Mutating a nanobody against a Cupriavidus Hsp90 activator homologue

The target is an Activator of Hsp90 ATPase homologue 1/2-like C-terminal domain-containing protein from Cupriavidus: MATANESTPRQSLDVSRTFNAPPELVFKAWSAAEHLSHWFSPHGFTIPECEVEFRPGGKFELRMKSDDGTYDQWLRGHYVEIVPHSRLVLDVAVITLEGKPLFSALTTVGIQPVAGGTEMTVNQRYTALDPSMGDFTRGAEEGWAQTLDRLGKELERMGAA

The starting binder is a nanobody: EVQLVESGGGLVQAGGSLRLSCAASGSSISSYQAGWYRQAPGKQRVVVASILASGYTTYSNSVKGRFTISRDNAKNTVYLQMNSLKPEDTAVYYCWLRRGISDAYWGQGTQVTVSS

Structure prediction before any mutation:
């Protein structure tokens, strides 16, 4: 009896983190390639190319590459909604370097002041674009936790400037 | 937990051929991207070939036209056919599977040595 257990992709994900930074700084970290290229990947990954136009409908594009080279994909899409210092919505697809779409995520970012800092919430809703992908969301919670660790460090750098 | 076992390496004369196999256990490979990288002594790892779950393949320039990656999902196995081998292809070859950011596995490698 084979028990190879293939999970189905989750439809959505919610994560949150409180940062010791004002809401305007947390918001600013999403607004420029200079910042995104430092924080918008989990550990063991880099962003060798990043280009954004921070306005509704503006381009959001980055290349995310693992240190060992086994992951090397485009994240391409646009800012859907920008509410200064409080909310962002991005619609972004993961695409091979050759241009084949794999999946997309609609990302909703909430930013609000709390006692001791700023709470940022992230909701993602996933759409499979290549039906053979299987559970492409596996490990997404850990990936976001590591990415949010990097955001914390970027906010410290931004605050020191 | 996915385990990967490479086989098919060895010593071969320049111009010769080898076929590497990567047998997977613990999960079906059908939804994984797969590939091979190699590492020569004192060098960084280099991805030489990859294949998506859909069967779409990509090759480094150094092996394009000489190497062919394939998968047999029914046998839970990934292959690398290596033709027209050169001394520069000498390395330990590692199979890998990847599904997203953190769902990744690597084998322990198989040595390929190409003599002139």

The site spans the target's helical stretch from Ser132 to Gln146, nearby strands including Tyr71, and loop residues such as Thr70, Glu98 and Lys100. The binder approaches mainly through its CDR2 and CDR3 loops, and numbering is sequential along each chain.

All structures here are modeled, so every effect on binding is a prediction rather than a measurement. Each round mutates the best binder so far, called the reference.

Problem: Weaker or stronger: the binder with T58K and W96S?

Solution: Much weaker, by prediction. In the reference, CDR2 Thr58 hydrogen-bonds to target Glu98, and CDR3 Trp96 rests against target Thr70. Lysine might seem to suit a glutamate, but the mutant cannot be placed reliably, and neither mutation can be blamed alone.

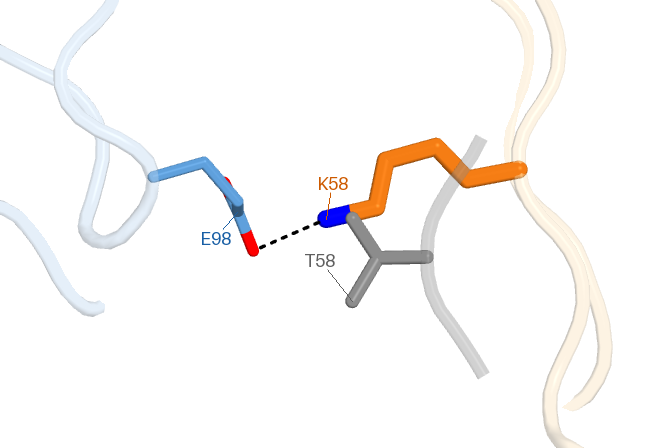
T58K near target Glu98, with the old side chain gray, the new one orange and target residues blue. These views use one predicted model apiece and draw its polar contacts as dashes; the text counts only contacts that most of the models share.

Problem: Are R99K and D103N deleterious to binding of the target?

Solution: Yes, severely so in the model. In CDR3, Arg99 touches target Asp135, while Asp103 forms a salt bridge with target Arg138. Asparagine lacks the charge for that bridge, which may help explain why no dependable pose emerges.

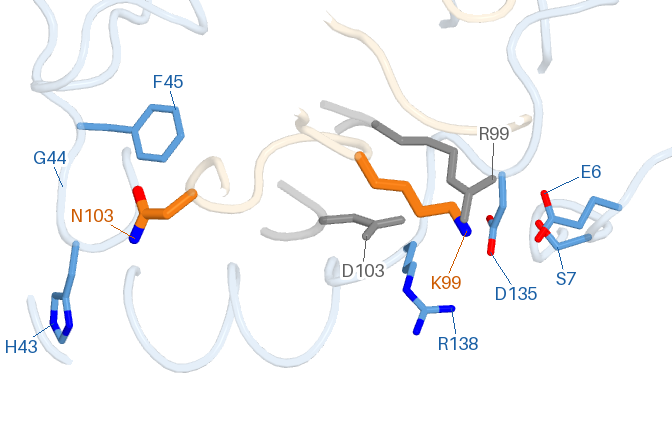
R99K and D103N, with target residues including Phe45, Asp135 and Arg138.

Problem: Do S31G and D103E sacrifice binding strength?

Solution: No, predicted strength is about preserved. Glu103 keeps the bridge to target Arg138, suggesting that either acid can serve. CDR1 Ser31 only grazes the target helix, and glycine gives up that touch. Binder Thr58 also loses its hydrogen bond. With no clear gain, the reference stays.

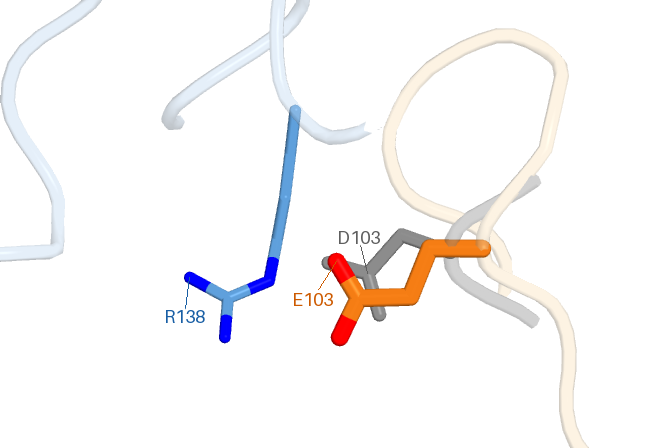
D103E beside target Arg138.

Problem: Weaker or stronger: the binder with L52S and R98W?

Solution: Far weaker, the model predicts. CDR2 Leu52 lies against target Lys100, and CDR3 Arg98 hydrogen-bonds to target Thr70 while touching Tyr71. Serine offers less nonpolar surface, and tryptophan lacks arginine's flexible polar reach. Either could account for the uncertain placement.

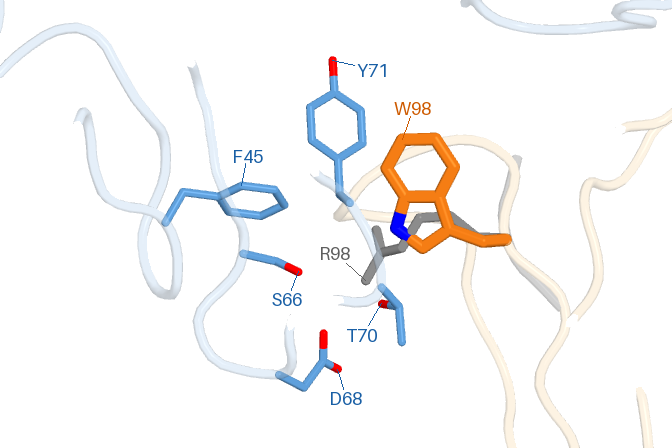
R98W laid onto the reference pose, near target Asp68, Thr70 and Tyr71.

Problem: Are I29F and G100W deleterious to binding of the target?

Solution: No, they are predicted to be advantageous. CDR3 Gly100 only brushes target Tyr71 and Phe136. Trp100 nestles among target Tyr71, Val94, Phe103, Tyr126, Phe136, Thr137 and Ala140, hydrogen-bonding to Tyr71 and, backbone to backbone, to Phe136. Filling this largely hydrophobic pocket probably drives the gain, since CDR1 position 29 makes no lasting contact before or after, though the mutations are not tested separately. This binder becomes the reference.

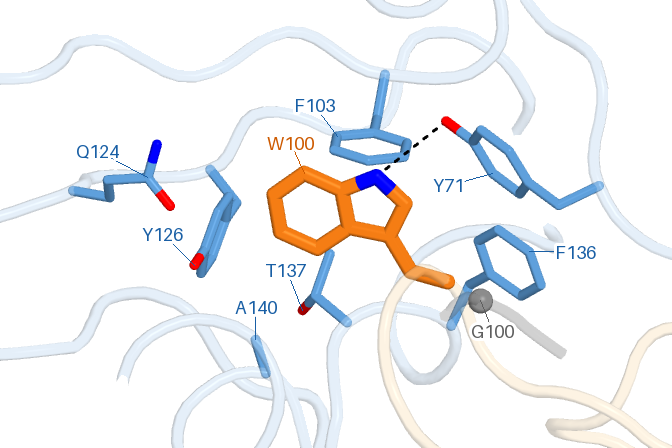
G100W among target Tyr71, Phe103, Tyr126, Phe136 and Ala140.

Problem: Do W96Y, R99M and W100K sacrifice binding strength?

Solution: Yes, much predicted strength is sacrificed, and the pose is unresolved. Lys100 replaces the binder's pocket-filling ring with a charge that would be costly to bury. Binder Arg99, now against target Phe136 and bonded to the Arg138 backbone, and Trp96, against target Thr70, change too and may share the blame.

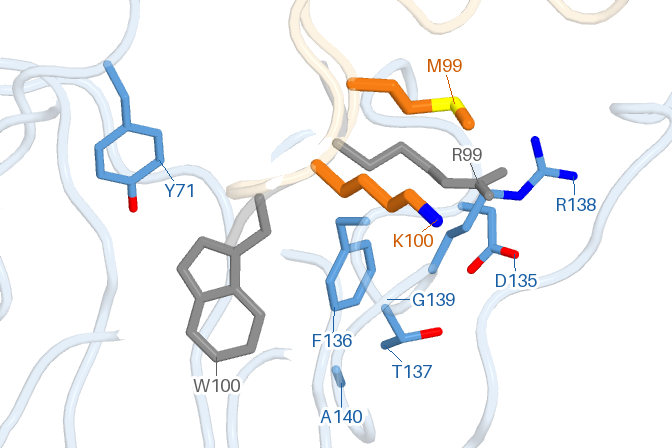
W100K and R99M near target Tyr71, Phe136 and Arg138.

Problem: Weaker or stronger: the binder with S30Y, Y32F and W96S?

Solution: Stronger, as modeled. In CDR1, Tyr30 reaches target Ser132, which the shorter serine does not, while position 32 stays out of steady contact. Ser96 only skims target Thr70, but binder Gln33 gains a hydrogen bond to that residue's backbone. There are apparent costs: binder Ser54 loses its backbone bond to target Ser132, and binder Asp103 now sits near the like-charged target Glu142. W96S, also present in round 1, is tolerable in this company. All three mutations join the reference.

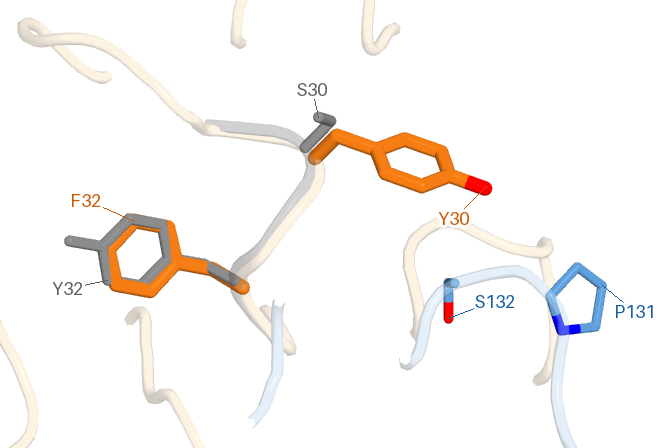
S30Y and Y32F near target Pro131 and Ser132.

Problem: Are Y56H, I101H and D103W deleterious to binding of the target?

Solution: Yes, highly deleterious by prediction. CDR2 Tyr56 leans on target Lys100, and CDR3 Ile101 fits against target Pro42, Ala140 and Gly143. Polar histidine may suit that nonpolar patch poorly. Trp103 removes the acid near target Glu142 but adds considerable bulk. No trustworthy pose is available to separate these effects.

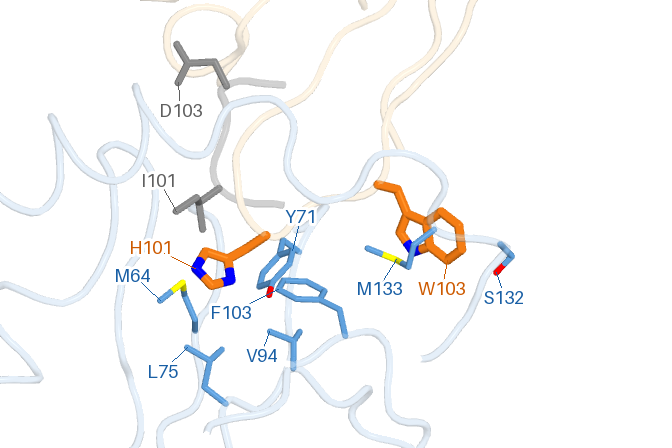
I101H and D103W, with target residues including Met64, Tyr71, Val94 and Phe103.

Problem: Do A34V, S54D and D103S sacrifice binding strength?

Solution: No, predicted strength improves. In CDR2, Asp54 trades serine's hydrogen bond to target Asp130 for a salt bridge with target Lys100, and touches Asp130 and Met133. Binder Ser103 replaces likely repulsion from target Glu142 with hydrogen bonding through both side chain and backbone. Either change could help, while CDR1 position 34 remains without steady contact. Binder Tyr30 gains a hydrogen bond to target Asp135, although Trp100 loses its backbone bond. This mutant is the new reference.

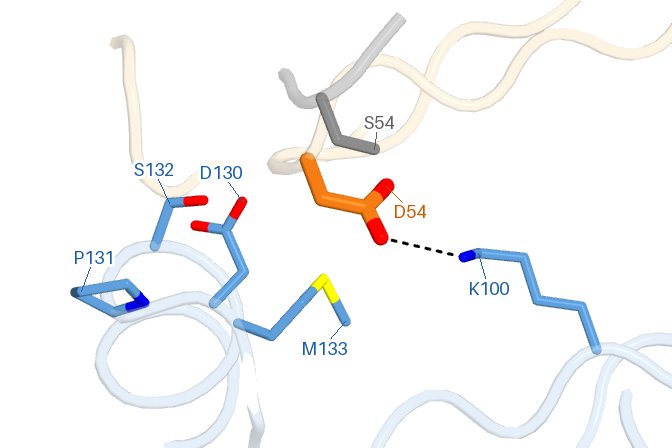
S54D near target Lys100, Asp130 and Met133.

Problem: Weaker or stronger: the binder with A53P, R98H and S103A?

Solution: Much weaker in the computation, with no credible pose. Binder Arg98 now bridges to target Asp68 and contacts Phe45, Thr70 and Tyr71, a span the shorter histidine probably cannot cover. Ala103 lacks the hydroxyl that bonds to target Glu142, and proline may distort CDR2 where Ala53 meets target Ser132.

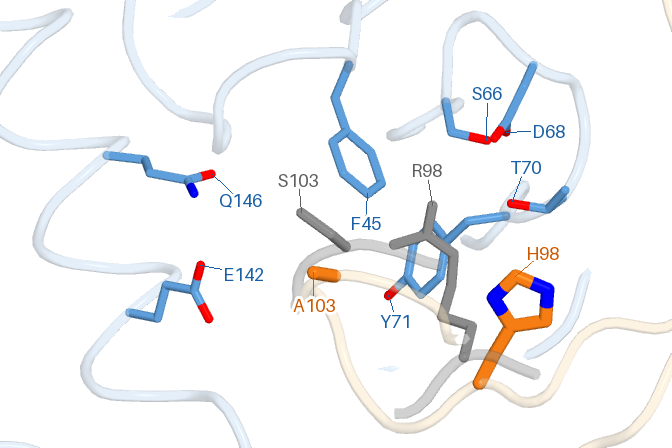
R98H and S103A near target Asp68, Thr70, Tyr71 and Glu142.

Problem: Are L52P, S103T and A104M deleterious to binding of the target?

Solution: Yes, the predicted harm is large. Proline could disturb the CDR2 backbone where Leu52 meets target Leu102. Thr103 keeps a hydroxyl but adds a branch, and methionine may crowd target Asp68 and Thr70, which binder Ala104 just grazes. The mutant's position is too uncertain to check these ideas.

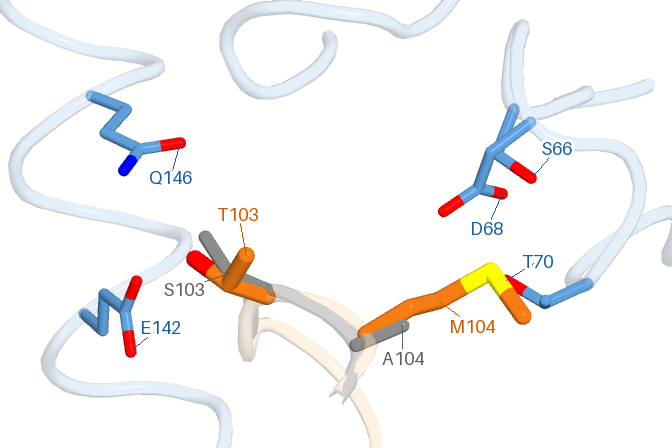
S103T and A104M laid onto the reference pose, near target Asp68, Thr70 and Glu142.

Problem: Do D54Q, R99K and S102D sacrifice binding strength?

Solution: Yes, the model sacrifices a great deal and finds no settled pose. Neutral Gln54 cannot form the salt bridge to target Lys100, and CDR3 Asp102 puts an acid where serine touches target Gly139 and Glu142. R99K alters a side chain lying along the target helix; it also appears in round 2, but never alone.

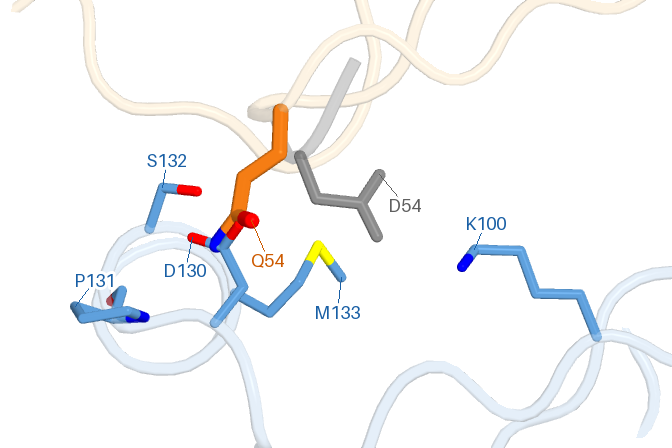
D54Q laid onto the reference pose, near target Lys100, Asp130 and Met133.

Problem: Weaker or stronger: the binder with W100G, S102R and S103D?

Solution: Far weaker, by prediction, and the placement is doubtful. Gly100 would leave the pocket empty, and Asp103 returns an acid to the neighborhood of target Glu142. Binder Arg102 might pair with that glutamate, but any such benefit fails to rescue the combination.

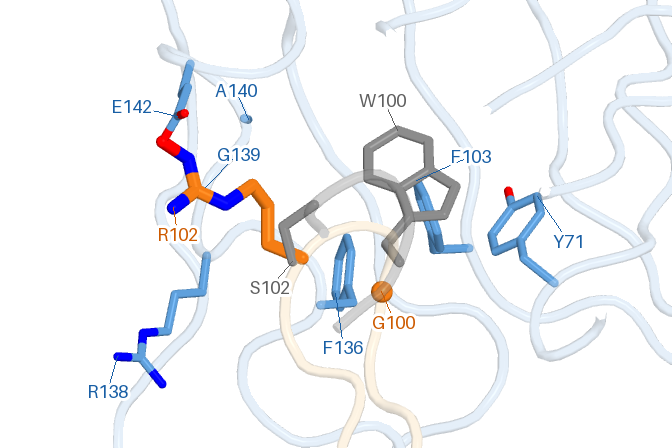
W100G and S102R near target Tyr71, Phe136 and Glu142.

Problem: Are Y30L and S103Y deleterious to binding of the target?

Solution: Yes, markedly so in the model, which yields no reliable complex. Leu30 cannot make tyrosine's hydrogen bond to target Asp135. Tyr103 retains a hydroxyl, but probably holds it too far out to mimic serine at target Glu142.

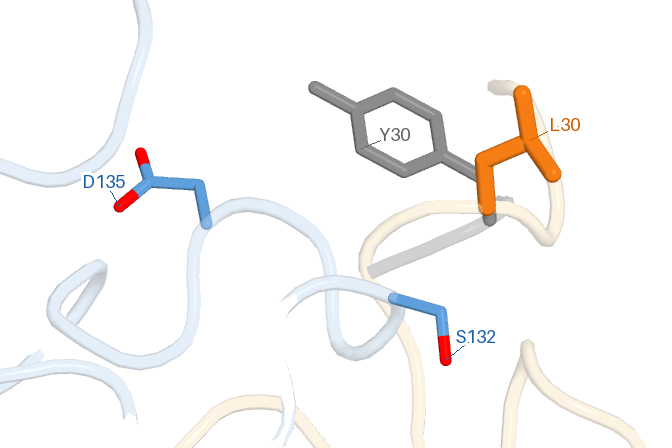
Y30L near target Ser132 and Asp135.

Problem: Do S31K, T58S and I101Y sacrifice binding strength?

Solution: Yes, predicted strength falls steeply. Binder Ser31 touches target Asp135, where lysine looks plausible, and Thr58 now only brushes target Glu98. Tyr101 may be too large for isoleucine's niche beside target Pro42, but without a firm pose the cause stays open.

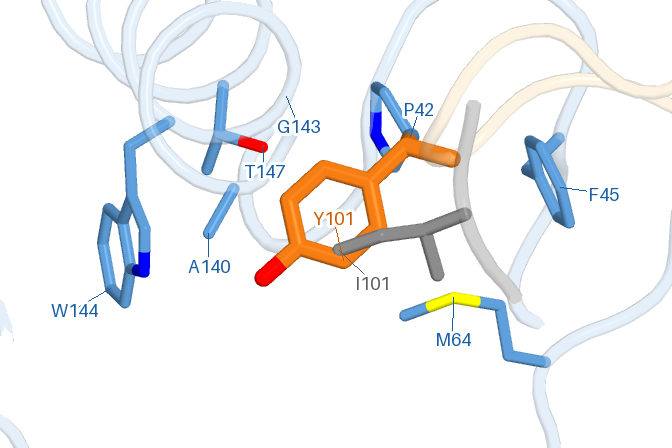
I101Y near target Pro42, Phe45, Ala140 and Gly143.

Problem: Weaker or stronger: the binder with A53G, W100G and S103E?

Solution: Much weaker, as predicted, and the binder shifts. Gly100 gives up the pocket and only skims target Tyr71, while Gly53 loosens its touch on target Ser132. Glu103 leaves target Glu142 for a salt bridge with Arg138, and binder Tyr30 and Ser31 lose target Asp135. The new bridge apparently cannot offset these losses.

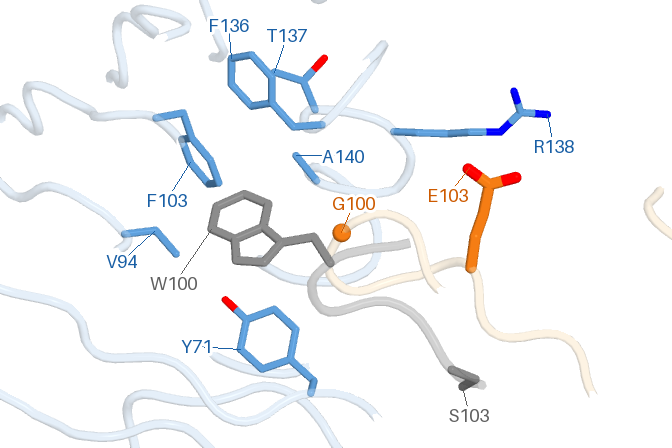
W100G and S103E near target Tyr71, Phe136 and Arg138.

The best design is the round 9 reference, carrying I29F, S30Y, Y32F, A34V, S54D, W96S, G100W and D103S. It has a confidently modeled interface and is predicted to bind far better than the start: EVQLVESGGGLVQAGGSLRLSCAASGSSFYSFQVGWYRQAPGKQRVVVASILADGYTTYSNSVKGRFTISRDNAKNTVYLQMNSLKPEDTAVYYCSLRRWISSAYWGQGTQVTVSS

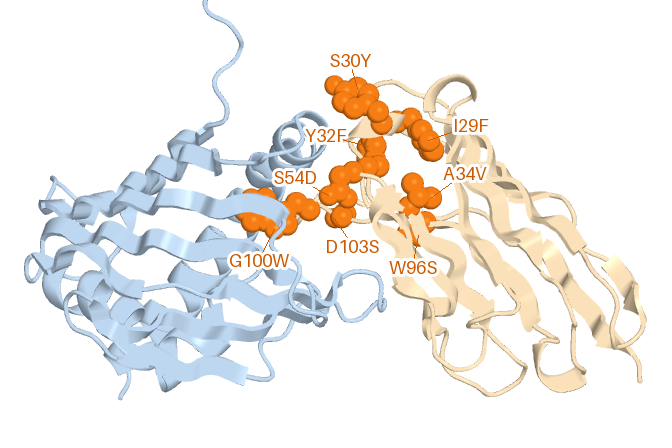
The final complex, with the target pale blue, the binder pale orange and side chains that differ from the start as orange spheres.

For this target, the predictions favor tryptophan at binder position 100, filling the pocket lined by target Tyr71, Val94, Phe103, Tyr126 and Phe136. Beside it, they favor a compact hydrophobe at 101 and arginines at 98, reaching target Asp68 and Thr70, and at 99, along the helix. Around this core, the preferred binder side chains are tyrosine at 30 for target Asp135, aspartate at 54 for target Lys100, and small, polar serine at 103 for target Glu142.

The predictions disfavor emptying or charging the pocket, prolines at binder positions 52 and 53, bulky rings at 101 or 103 and, once the pocket is filled, acids near target Glu142. Because every round combines mutations, each single-position preference remains an inference.